User: The target is small ribosomal subunit protein bS16, from the Terrabacteria group.

Target sequence: MAVKIRLKRMGAKKKPFYRIVVADSRSPRDGRFIETIGTYNPVAEPAEIKIDEELALKWLQNGAKPSDTRSLLSKQGLLEKFHNLKYGK

Starting nanobody: QVQLVESGGGMVQPGGSLRLSCAASGFDFDFGSMAWVRRAPGKGPEWVSTINSGGDITYYADSVKGRFTISRDNAKNTLYLQMNSLKPEDTALYYCARDFNPLDYGDLKGMIYWGQGTQVTVSS

Model: All structures and outcomes here are computed predictions, not laboratory measurements.

User: Numbering the nanobody sequentially, I'm worried S53->R might wreck binding. Should I be?

Model: Yes, binding is predicted to worsen greatly. S53 in CDR2 hydrogen-bonds to the backbone of target T36, and with arginine there the nanobody has no reliable placement. A long side chain probably cannot fit so near the target's backbone. The starting design remains the running best.

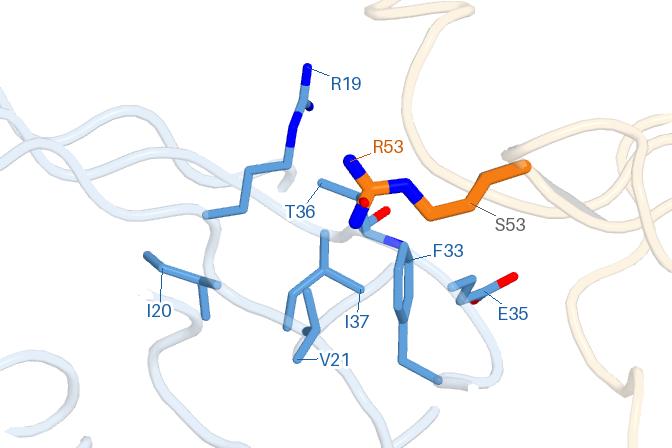
S53->R is overlaid on the earlier pose, with the old side chain gray, the new one orange and target residues, including E35 and T36, blue. Here and below, any dashes link polar atoms that lie close in one sampled model; only those that persist from model to model count as bonds in the text.

User: Is D30->T deleterious to binding?

Model: No, it is predicted to be advantageous, and this variant becomes the running best. Either side chain at this CDR1 position only grazes target T36. Binder S53, however, gains hydrogen bonds to target E35 and packing against T36, so any benefit may be indirect.

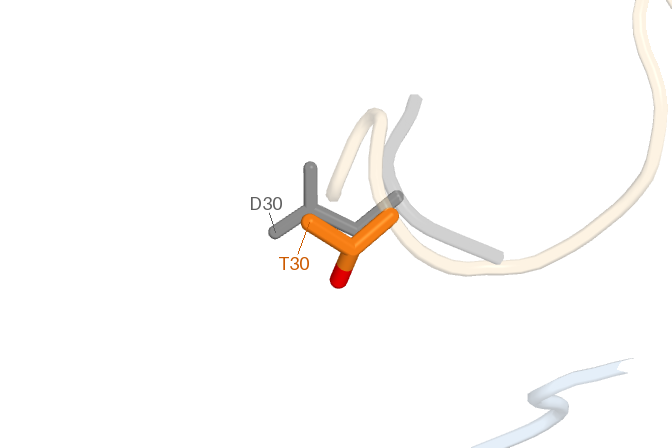
D30->T is shown with no target residue near enough to draw.

User: Will S33->R with F100->L let the binder engage the target more strongly?

Model: No, far less strongly in the prediction, so neither is kept. S33 in CDR1 hydrogen-bonds to target E35, while F100 in CDR3 rests against the target's helix at E54, L55 and K58. The variant yields no dependable complex. Crowding by arginine or loss of the aromatic ring could each be responsible.

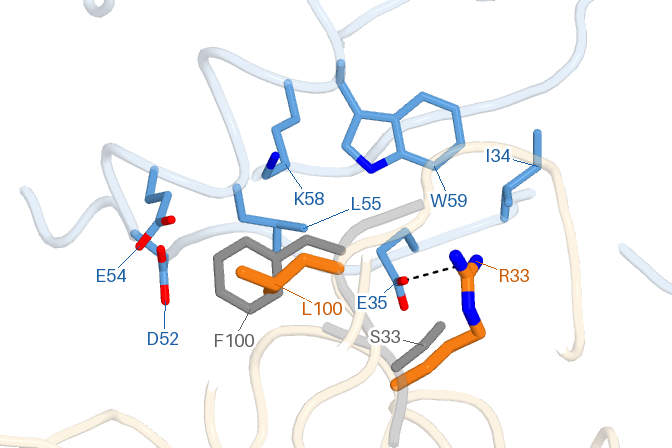
S33->R and F100->L appear with target E35, E54, L55 and K58.

User: Should I worry that G32->Q with S53->R might ruin binding?

Model: Yes, predicted binding falls sharply, and the pair is dropped. G32 in CDR1 makes a backbone-to-backbone hydrogen bond with target T36, and S53 bonds to target E35 and T36. The variant cannot be placed with confidence. S53->R is already damaging alone in the starting design, so glutamine's share is unknown.

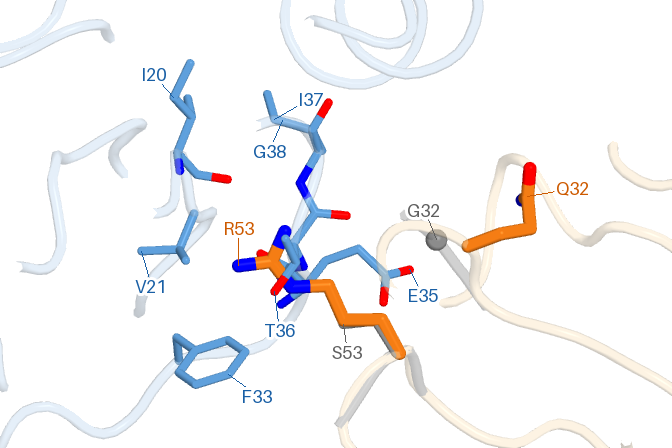
G32->Q and S53->R are overlaid on the earlier pose near target E35, T36 and I37.

User: Is S53->K harmful to binding?

Model: Yes, it is predicted to be very harmful, so serine stays. Its hydrogen bonds to target E35 and T36 give way to an uncertain binding arrangement. Lysine could in principle pair with E35, but its failure alongside arginine suggests that size matters more here than opposite charge.

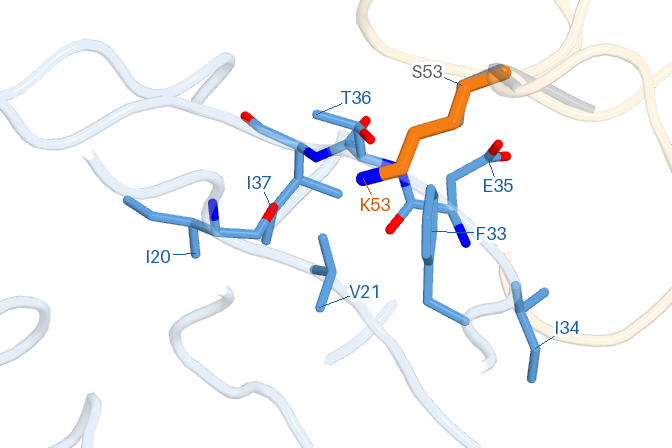
S53->K is overlaid on the earlier pose beside target I34, E35 and T36.

User: Will G110->N make the binder hold the target more strongly?

Model: Yes, more strongly by prediction, making this the running best. Neither residue at this CDR3 position contacts the target consistently. Elsewhere, binder N101 settles against target W59 and binder P102 against target E35. Binder S53 trades its E35 hydrogen bonds and T36 packing for packing on E35. These mixed shifts do not clearly explain the gain.

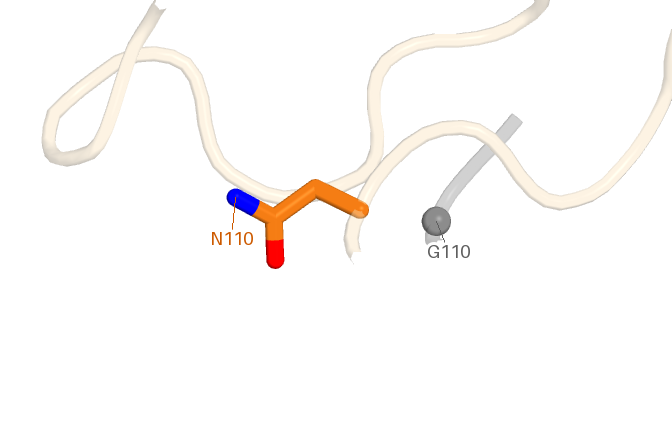
G110->N is shown without target residues, as none lies close enough.

User: I'm concerned I57->L with P102->V might spoil binding. Should I be?

Model: No, the pair is expected to enhance it, and both join the running best. In CDR2, I57 only brushes target R32 and F33, whereas leucine sits against R32. In CDR3, valine keeps proline's contact with target W59 but not with E35, and binder S53 regains its hydrogen bonds to E35. Both new side chains suit nonpolar packing, but this variant cannot separate their contributions.

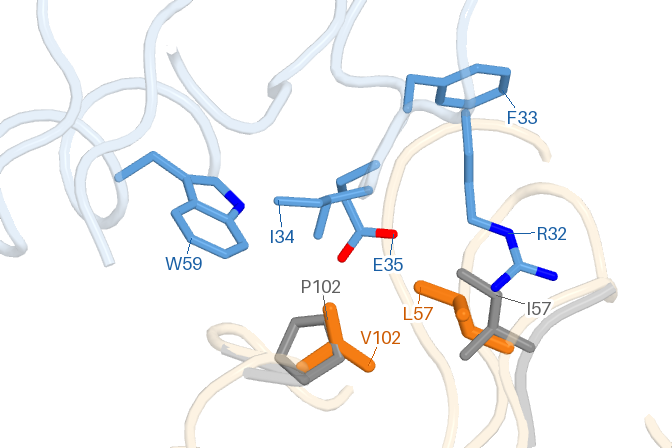
I57->L and P102->V appear with target R32, F33, E35 and W59.

User: Is S33->H deleterious?

Model: Yes, severely so in the prediction, and it is discarded. Serine holds target E35 through backbone and side-chain hydrogen bonds, while the histidine variant has no trustworthy placement. The ring is probably too bulky for a site that suits a small hydroxyl.

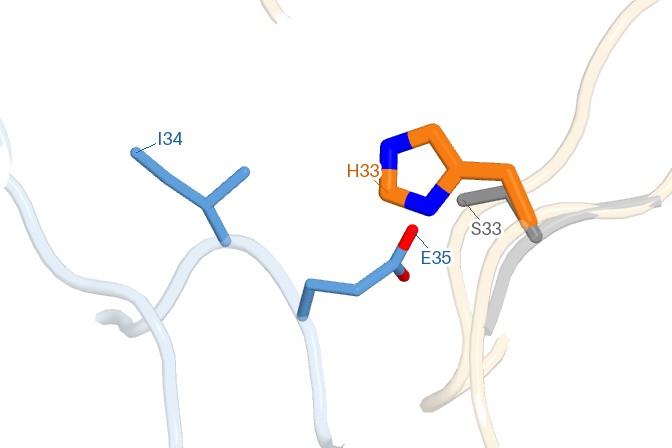
S33->H is overlaid on the earlier pose next to target I34 and E35.

User: Will G32->F let the binder engage more strongly?

Model: No, predicted binding is much weaker, so glycine stays. Phenylalanine packs against target D52 and L55, but the backbone bond to target T36 disappears. So do binder S33's backbone bond to target E35, binder R98's salt bridge to target D52, and binder F31's contact with D52. New contacts from binder F100 and V102 do not compensate. Glycine probably lets CDR1 lie close along the target's strand.

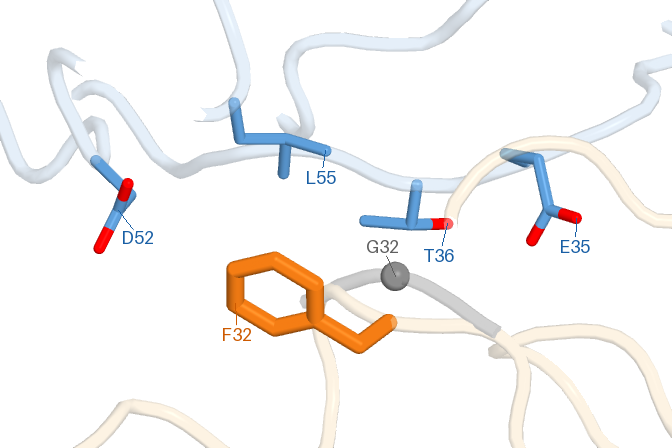
G32->F appears with target E35, T36, D52 and L55.

User: Should I worry about reverting with L57->I?

Model: No, it seems to leave predicted binding about the same, and the running best keeps leucine. Both isomers lie against target R32, presumably using the nonpolar part of its side chain. This suggests that P102->V supplies most of the earlier paired gain.

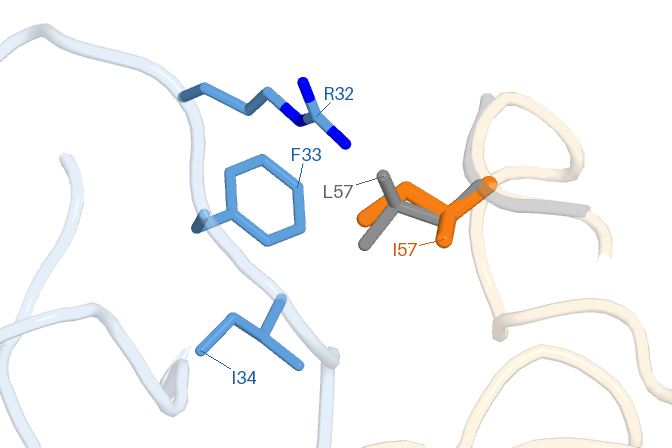
L57->I appears with target R32, F33 and I34.

User: Is R98->H detrimental to binding?

Model: Yes, it is predicted to be highly detrimental, and arginine is retained. R98 in CDR3 forms a salt bridge with target D52, and with histidine no convincing complex emerges. Being shorter and mostly uncharged, histidine is probably unable to replace that pairing.

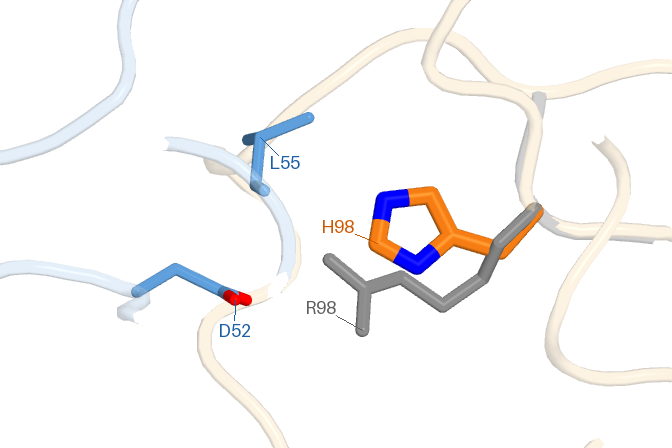
R98->H is overlaid on the earlier pose near target D52 and L55.

User: Will D56->G strengthen the binder's hold?

Model: No, the computed hold is far weaker, so aspartate stays. D56 in CDR2 forms a salt bridge with target R32, which glycine hardly reaches. Contacts also shift in CDR3: V102 gains target K58 and N62, while F100 loses K58 and N101 loses target W59. The missing charge pair is the likeliest cause, perhaps along with a floppier loop.

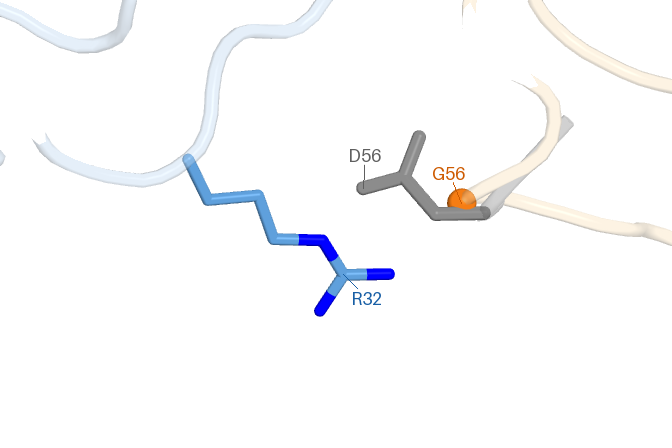
D56->G appears beside target R32.

User: I'm worried Y113->H might damage binding. Should I be?

Model: Yes, binding is predicted to worsen, and tyrosine is kept. Y113 in CDR3 both hydrogen-bonds to target E54 and packs against it, while histidine keeps only the bond. Binder F100 shifts from target E54 and L55 toward W59 and N62, binder V102 loses W59, and binder I112 picks up E54. The larger ring may help position CDR3 on the helix.

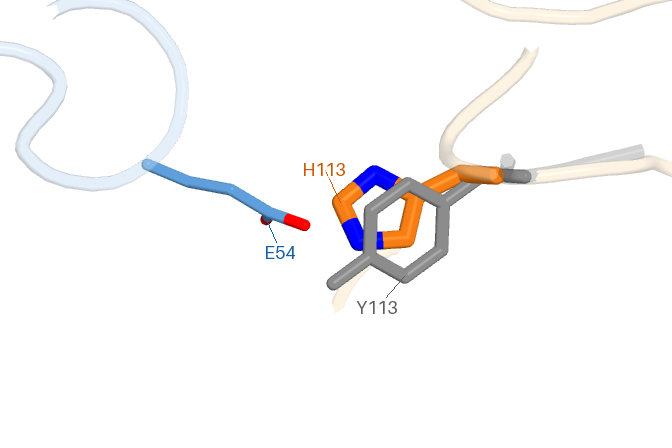
Y113->H appears beside target E54.

User: Is T30->D with L57->G deleterious?

Model: Yes, strongly deleterious in the prediction, so neither is adopted. Binder position 30 still only skims target T36, but glycine gives up leucine's packing against target R32. Binder N101 also loses target W59. New contacts, including a salt bridge from binder D28 to target K50, do not make up the difference. The lost leucine is a plausible cause, though the pair alone cannot establish that.

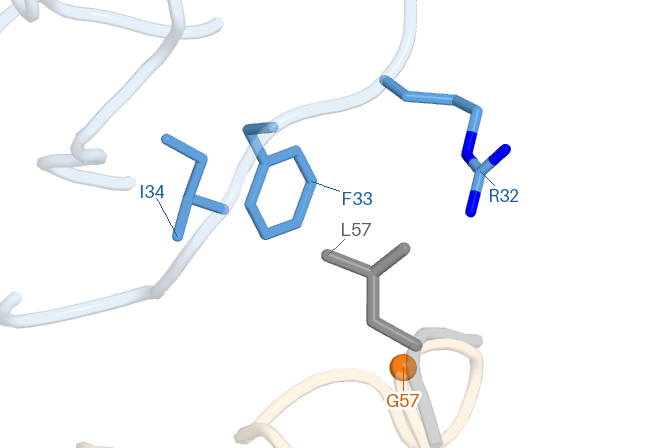
L57->G appears with target R32, F33 and I34.

User: Will T30->D alone let the binder engage more strongly?

Model: No, about as strongly by prediction, and threonine stays. Both residues make only marginal contact with target T36, though binder S53 loses a hydrogen bond to target E35. Threonine's earlier advantage therefore seems to depend on the surrounding sequence. The result also points to L57->G as the main liability in the previous variant.

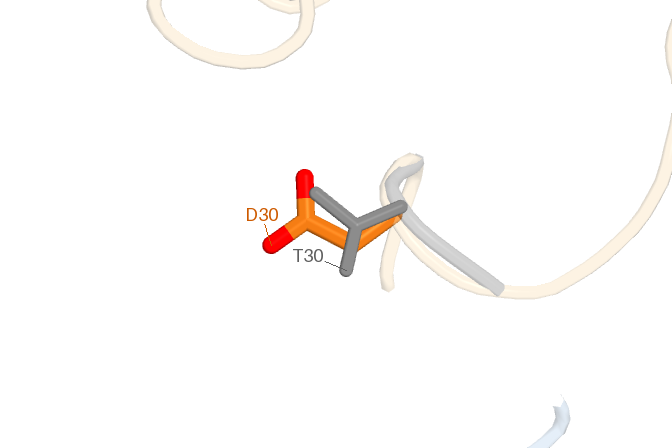
T30->D is shown with no target residue within drawing range.

User: Should I be concerned that S33->V might wreck binding?

Model: Yes, a large loss of binding is predicted, so serine remains. In place of a complex with hydrogen bonds to target E35, there is no reliable docking. Valine is only modestly larger, but it is branched and has no hydroxyl. Together with the histidine result, this suggests a need for both small size and hydrogen bonding.

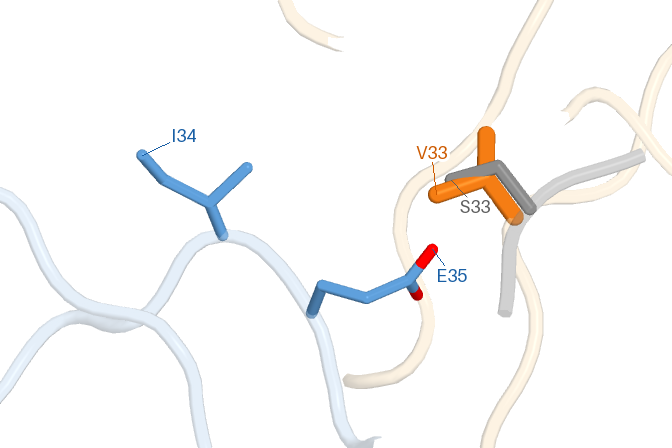
S33->V appears with target I34 and E35.

User: Is R98->H with Y113->R harmful to binding?

Model: Yes, it is predicted to be very harmful, and neither is carried forward. H98 leans on target L55 instead of pairing with target D52. R113 replaces tyrosine's hydrogen bond and packing at target E54 with a salt bridge, and the neighboring CDR3 contacts shift as they do with Y113->H. R98->H is very damaging alone, and the new charge pair apparently cannot rescue it.

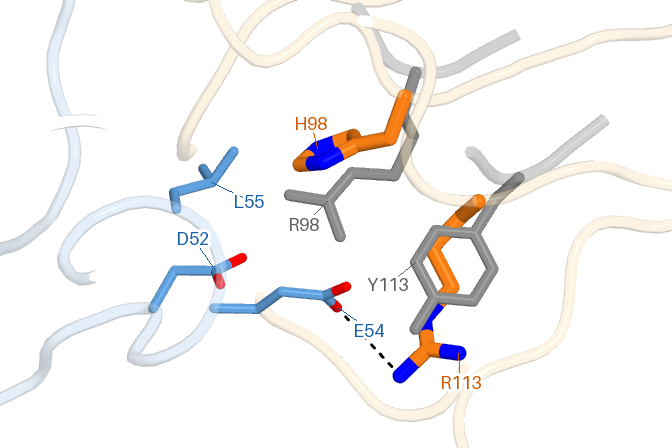
R98->H and Y113->R appear with target D52, E54 and L55.

User: Which design is best overall?

Model: The one carrying D30->T, I57->L, P102->V and G110->N. It is predicted to bind far better than the starting nanobody, and its interface is modelled with confidence.

Final sequence: QVQLVESGGGMVQPGGSLRLSCAASGFDFTFGSMAWVRRAPGKGPEWVSTINSGGDLTYYADSVKGRFTISRDNAKNTLYLQMNSLKPEDTALYYCARDFNVLDYGDLKNMIYWGQGTQVTVSS

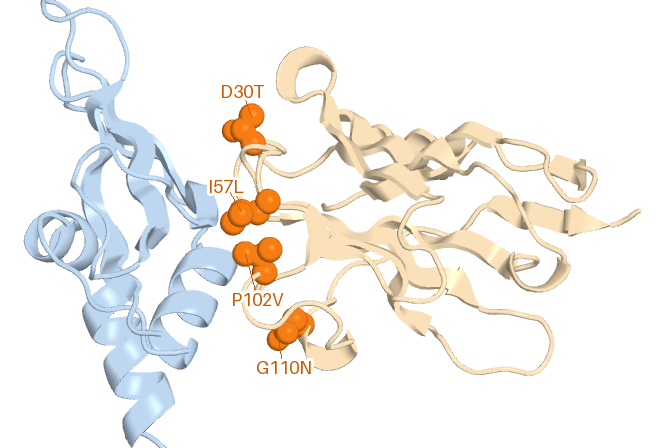
The whole final complex shows the target in pale blue and the binder in pale orange, with side chains that differ from the start as orange spheres.

User: What does this target want from a binder?

Model: The predictions favor a close fit along the target's strand at E35 and T36, with glycine at binder position 32 for backbone pairing and small, hydrogen-bonding serines at 33 and 53. They also favor salt bridges from binder D56 to target R32 and from binder R98 to target D52, plus leucine or isoleucine at binder position 57 against R32.

On the target's helix, they favor binder Y113 against target E54 and, apparently, binder V102 against target W59. Binder F31, F100 and L103 supply further hydrophobic packing, though none is varied alone. Binder N110 is favored for unclear reasons.

The predictions argue against larger side chains at binder positions 32, 33 and 53, glycine at 56 or 57, and histidine at 98 or 113.